The target is 8-oxo-dGTP diphosphatase.

Target sequence: MKLTTLCYIEKDGKMLFLHRNKKKNDVHKGKYIGLGGKLEPGESPDECVIREVKEESGLEIKHPVLRGVMTFPLFDGVEDWYTFLYSAHEFAGEISESDEGELHWVEKSDVERLDLWEGDRLFLDWMKRYEFFSAKFIYKDGQLQEYTVNI

Starting minibinder sequence: MPKVKITPTPGDPKTNTPKAKKLFKDIEKEKEAKARKAKTRKEIDAVAVAVLRALEEAVPGGKYTYHFTIN

All structures and outcomes here are predicted by a model, and none has been checked by experiment.

The binder's helix residue L52 rests against the target's W126. What does L to K at position 52 do?

Result: The mutant is less likely to bind, by the model, and the starting sequence remains the working design. No reliable placement emerges, perhaps because a positive charge is unwelcome near the target's R129.

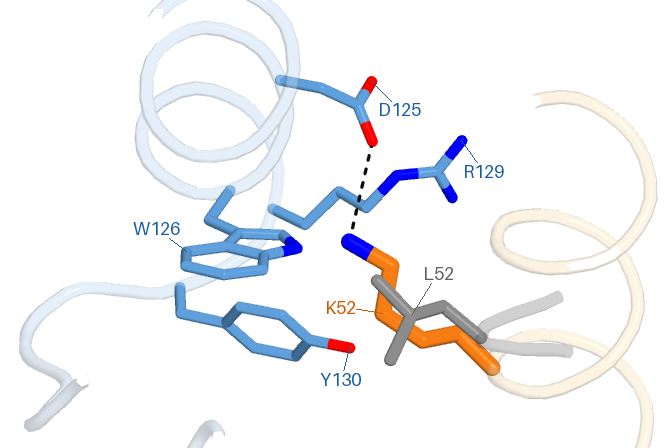
L to K at position 52, with the old side chain gray, the new one orange, and target residues D125, W126, R129 and Y130 blue. Here and below, any dashes link polar atoms that lie close in one sampled model; a bond that most other predictions lack is treated as absent in the text.

On the same helix, R41 forms a salt bridge with the target's E118 and a hydrogen bond to its L144 backbone. What follows from R to D at position 41?

Result: The mutation is predicted to be neutral and is not kept. Those links vanish, D41 sits near the like-charged E118, and binder E56 stops packing against target Y130. The contacts do not explain why this is tolerated.

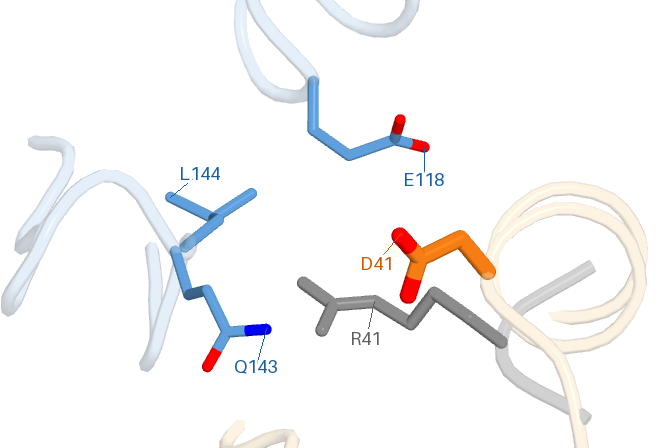
R to D at position 41, beside target E118, Q143 and L144.

The binder's small helix residue A48 lies against target Y147. How does A to I at position 48 fare?

Result: It is predicted to be deleterious and is dropped. The model cannot place the binder with confidence. Isoleucine branches close to the backbone and may fit awkwardly where the helix meets the target.

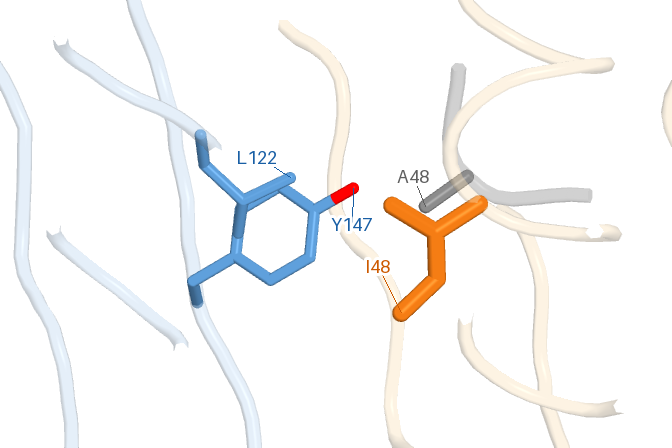
A to I at position 48, with target L122 and Y147.

Binder R41 still reaches target E118 and the L144 backbone. What about R to N at position 41?

Result: This is predicted to be harmless, but the working design stays as it is. N41 packs against E118 without a salt bridge, suggesting that the charge pair matters little in this design.

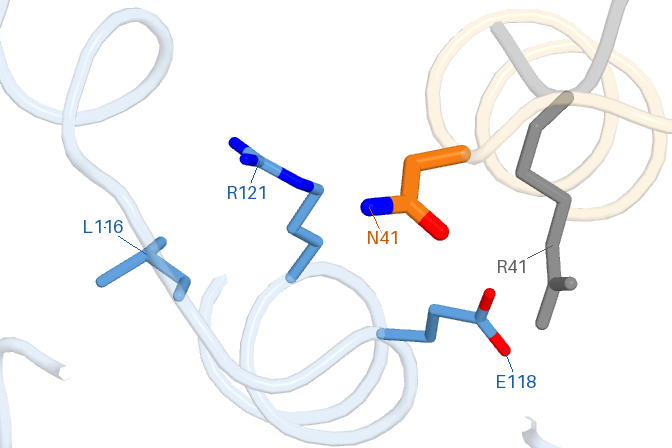
R to N at position 41 near target L116, E118 and R121, with the old binder laid onto the new pose.

Binder F68 packs and pairs backbones with target Y147, while binder I70 touches target L144 and pairs with Q145. What happens with F to R at position 68 plus I to R at position 70?

Result: The pair is predicted to be harmful and is set aside. No dependable bound structure appears. Losing hydrophobic cover for the target's strand is a plausible cause, though neither mutation can be blamed alone.

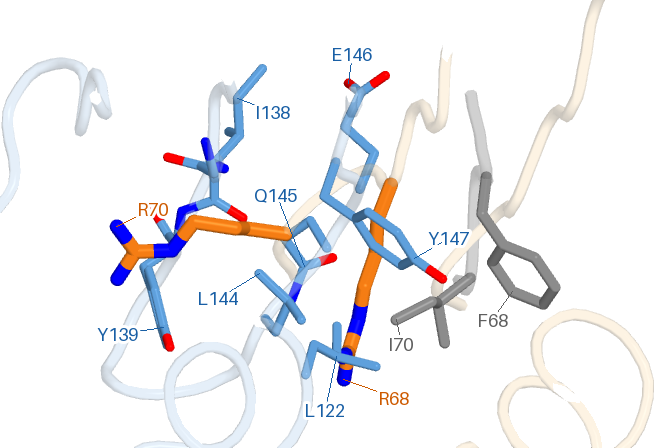
F to R at position 68 and I to R at position 70, laid onto the earlier design's pose, near target L144, Q145 and Y147.

In the binder's strand, Y66 hydrogen-bonds to target Y147 and packs against it and V149. What is the effect of Y to I at position 66?

Result: The modelled interface improves greatly, and this mutant becomes the working design. I66 keeps the packing and backbone pairing with V149. Binder R53 gains a salt bridge to target D125, and binder N71 pairs with target Q145, although binder H67 loses some contact. A compact hydrophobic side chain may let the helix and strand settle better.

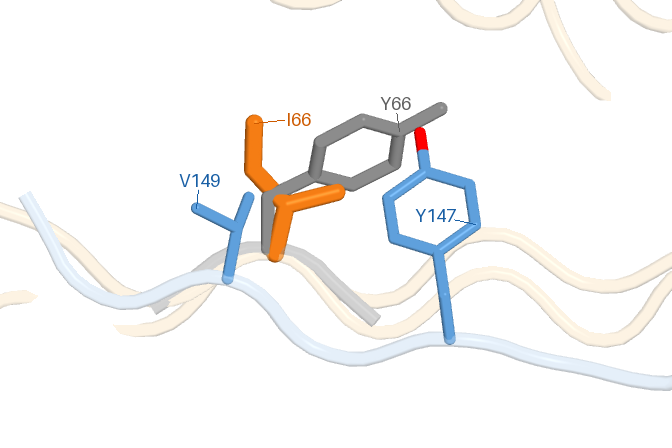
Y to I at position 66, with target Y147 and V149.

The binder's loop residue K63 touches target I151, and its F68 packs and pairs with target Y147. How does the design respond to K to Q at position 63 with F to Y at position 68?

Result: By the model, the mutant is far less likely to bind, so neither mutation stays. Both new residues keep the old contacts, leaving the loss unexplained. The added tyrosine hydroxyl might be costly to bury, but its effect is not isolated.

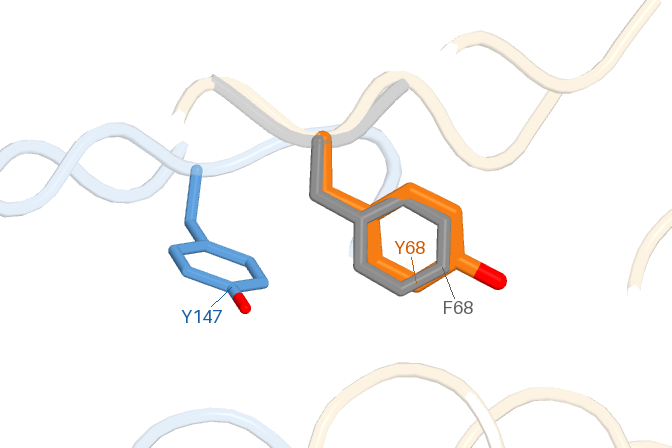
F to Y at position 68, beside target Y147.

Binder A48 and K63 lie against target Y147 and I151, respectively. What comes of A to M at position 48 together with K to L at position 63?

Result: The combination is predicted to be neutral and is not adopted. M48 reaches target L122 and L144 as well as Y147, and L63 still touches I151. Other contacts shift, with losses at binder Y64, T65 and N71 that may offset the gains. Flexible methionine seems easier to accommodate than isoleucine was.

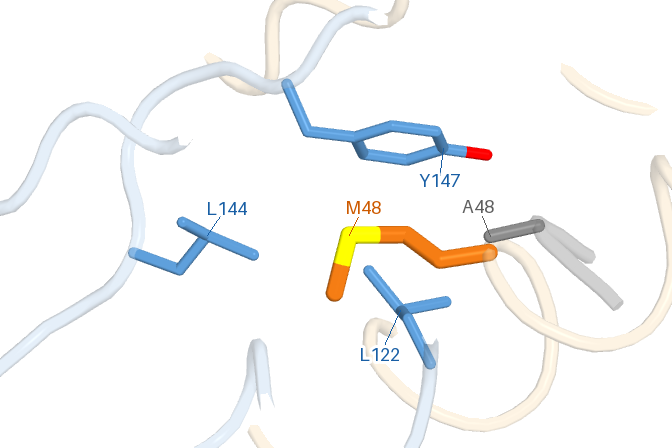
A to M at position 48, among target L122, L144 and Y147.

The binder's strand residue H67 hydrogen-bonds to target E146. What does H to T at position 67 change?

Result: The mutant is about as likely to bind, by the model, and the working design is unchanged. T67 rests on E146 and hydrogen-bonds to target T148, while binder T69 bonds to E146. Binder K63 loses its packing on target I151, so the exchange may be roughly even.

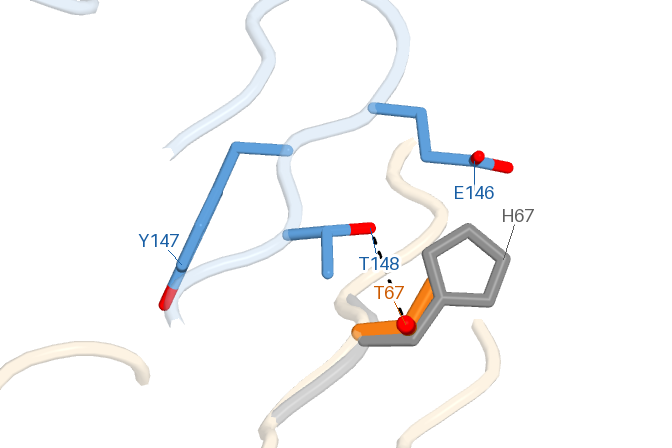
H to T at position 67, with target E146, Y147 and T148.

Binder L52 still leans on target W126. How does L to S at position 52 turn out?

Result: It is predicted to be strongly beneficial and joins the working design. S52 hydrogen-bonds to target W126 and R129, although the binder loses some packing at A48 and R53 and its E56 salt bridge to R129. A small, uncharged hydroxyl probably suits the polar nitrogen groups here better than leucine or lysine does.

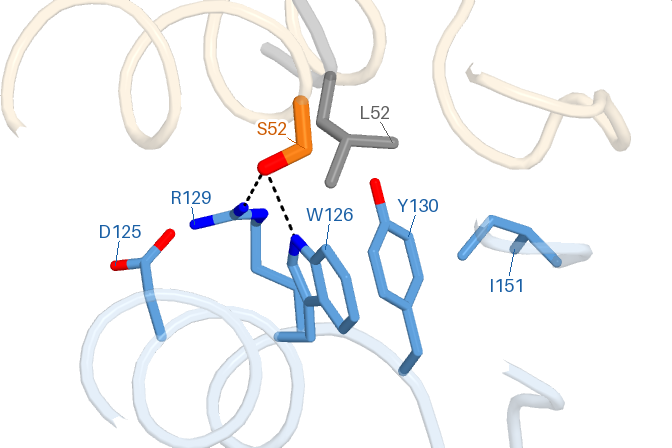
L to S at position 52, near target D125, W126, R129 and Y130.

Binder S52 now bonds to target W126 and R129, and binder E56 lies along R129. What happens with S to D at position 52 and E to L at position 56?

Result: The modelled interface deteriorates sharply, and the pair is discarded. D52 gains a salt bridge to R129 and a hydrogen bond to target Y130, but loses the W126 bond and approaches the target's negative D125. L56 still touches R129. Repulsion may outweigh the new bridge, though the mutation at 56 could also contribute.

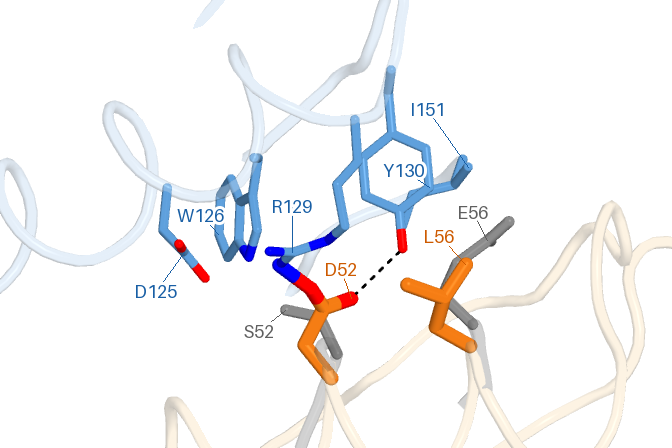
S to D at position 52 and E to L at position 56, with target D125, W126, R129 and Y130.

The binder's helix residue V49 contacts target D125, while its H67 now only grazes target E146, Y147 and T148. What do V to I at position 49 and H to T at position 67 do together?

Result: This mutant is more likely to bind, by the model, and both mutations are carried forward. I49 extends its packing to target L122, and T67 packs against E146 and hydrogen-bonds to T148. The earlier neutral result for T67 hints that I49 matters more, but the design has since changed, so the credit remains uncertain.

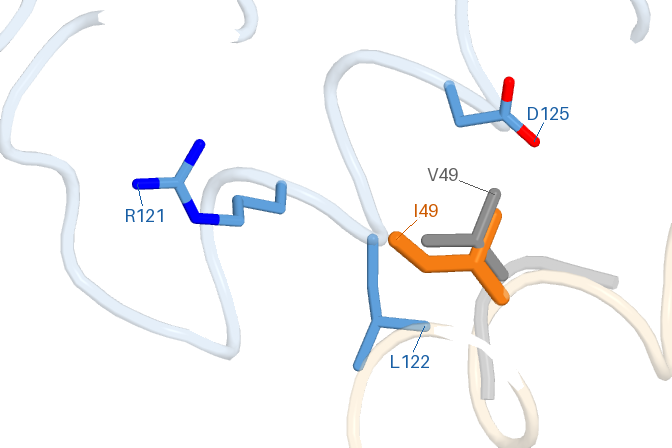
V to I at position 49, beside target R121, L122 and D125.

The backbone of binder A48 hydrogen-bonds to target Y147, and binder S52 bonds to target W126 and R129. What about A to Q at position 48 with S to W at position 52?

Result: Together they are predicted to be very harmful, and neither is kept. Q48 touches target L122 and Y147, and W52 spreads across target W126, Y130, V149 and I151. However, the serine's bonds disappear, along with the salt bridge from binder R53 to target D125. The added bulk may displace the helix.

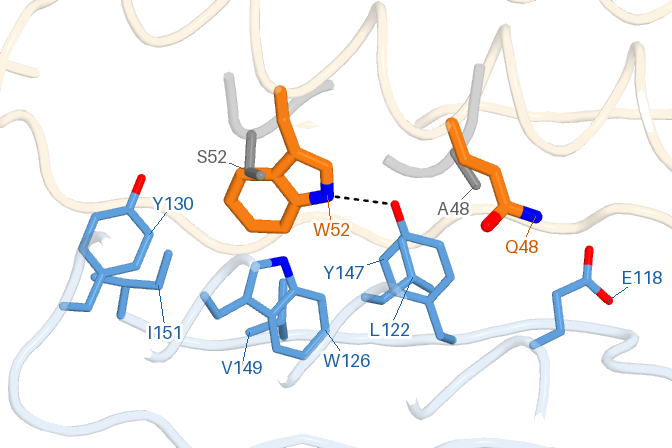
A to Q at position 48 and S to W at position 52, with target L122, W126, Y130 and Y147.

Binder F68 lies against target Y147 and pairs with its backbone. What is the outcome of F to I at position 68?

Result: The mutation is predicted to be strongly deleterious, so F68 stays. I68 keeps the same kinds of contact, but binder S52 loses its hydrogen bond to target W126. Hydrophobicity alone seems insufficient, and the flat, nonpolar ring may help seat the binder.

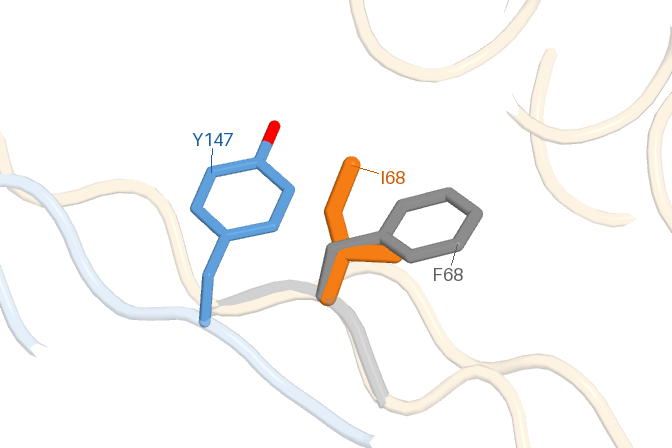
F to I at position 68, against target Y147.

In a binder loop, T9 only brushes target I151. What does T to R at position 9 bring?

Result: The modelled interface is about as good as before, and the mutation is left out. R9 hydrogen-bonds to the I151 backbone, a gain perhaps offset by the cost of holding a long, flexible side chain still.

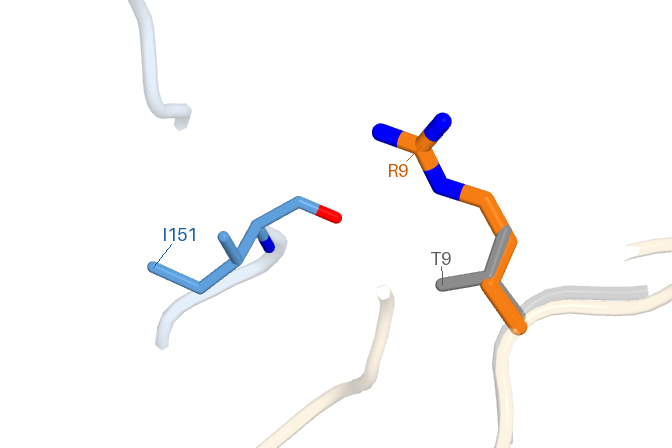
T to R at position 9, near target I151.

The binder's strand residue T65 packs against target N150 and hydrogen-bonds to it. How does T to W at position 65 fare?

Result: Binding becomes far less likely, by the model, and T65 is retained. W65 touches target T148 and N150 but lacks the hydrogen bond, and binder R41, E56 and I70 lose packing. A large ring in place of a small, strand-favoring residue may disturb the wider fit.

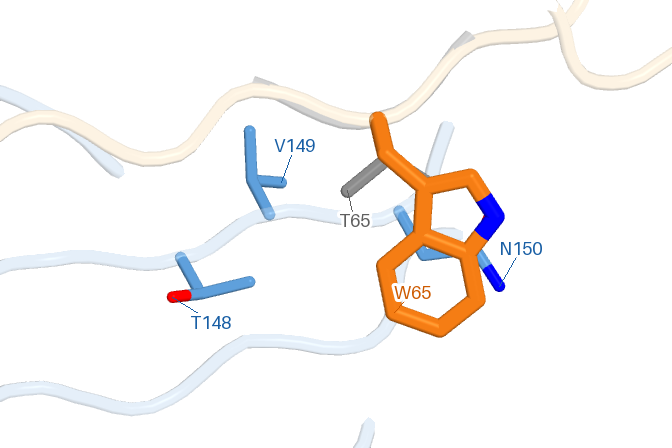
T to W at position 65, with target T148, V149 and N150.

Binder R41 now touches target Q143, besides its salt bridge to E118 and its bond to the L144 backbone. What does R to N at position 41 do in this working design?

Result: Here it is predicted to be harmful and is rejected. N41 offers only a hydrogen bond to Q143. The same mutation was neutral earlier, so arginine's reach may matter more once the rest of the interface has changed.

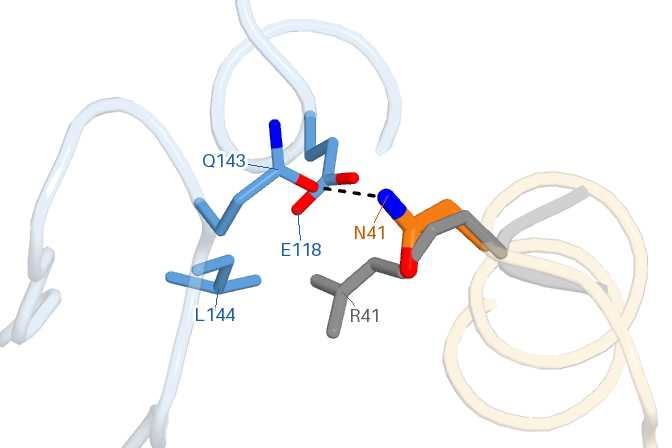
R to N at position 41, beside target E118, Q143 and L144.

Binder E56 rests on target R129, and binder I66 packs against target Y147 and V149. What follows from E to A at position 56 plus I to T at position 66?

Result: The modelled interface deteriorates, and the working design stands. A56 scarcely reaches the target, while T66 keeps the backbone pairing with V149 but loses the packing. Binder S52 switches its bonding from target W126 and R129 to D125. Reduced packing is a likely cause, although the two mutations cannot be separated.

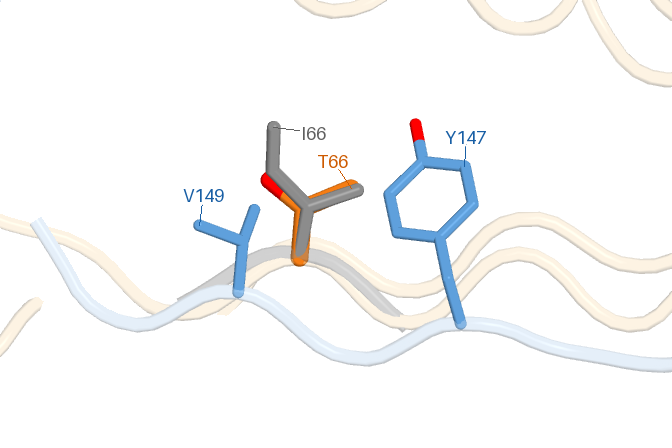
I to T at position 66, with target Y147 and V149.

Binder K63 sits against target I151. What is the effect of K to R at position 63?

Result: The swap is predicted to be neutral and is not taken up. R63 keeps the packing and adds a hydrogen bond to the I151 backbone, which may be worth little where water can compete.

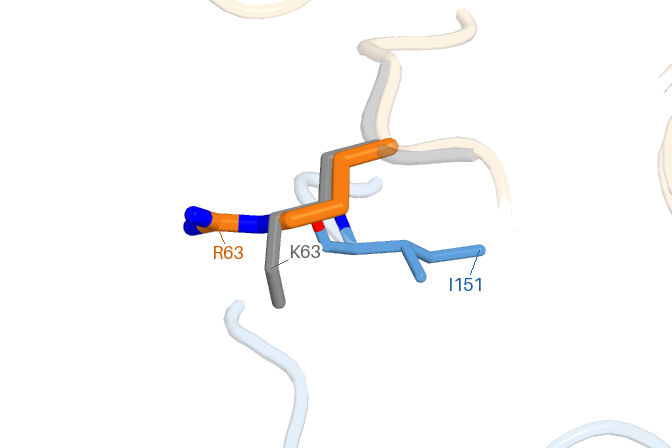
K to R at position 63, beside target I151.

The best design overall carries V to I at position 49, L to S at position 52, Y to I at position 66 and H to T at position 67. By the model, it is far more likely to bind than the start, and its interface is predicted with confidence.

Final sequence: MPKVKITPTPGDPKTNTPKAKKLFKDIEKEKEAKARKAKTRKEIDAVAIAVSRALEEAVPGGKYTITFTIN

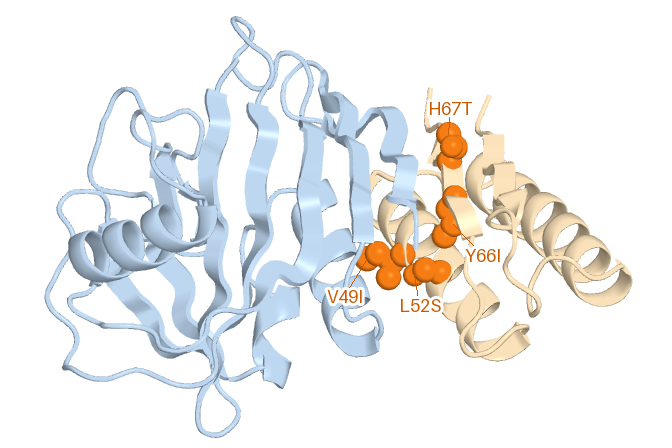
The whole final complex, with the target pale blue, the binder pale orange, and side chains that differ from the start as orange spheres.

For this target, the predictions favor a binder strand that pairs backbones with target Q145, Y147, V149 and I151. Along that stretch of the binder, they favor threonine at 65 for target N150, compact hydrophobic isoleucine at 66, and phenylalanine at 68 against target Y147. Binder T67 and I70 fit alongside, though their individual value is less clear.

On the binder's helix, the predictions favor small, uncharged serine at 52 for target W126 and R129. Alanine suffices at 48, isoleucine at 49 reaches target L122, and arginines at 41 and 53 pair with target E118 and D125.

They disfavor lysine at binder position 52, isoleucine at 48 or 68, and tryptophan at 65. Paired mutations also caution against aspartate or tryptophan at 52, threonine at 66, tyrosine at 68, and arginines at 68 and 70. Extra hydrogen bonds from loop positions 9 and 63 bring no predicted gain, so a close fit of helix and strand appears to matter more than added contacts.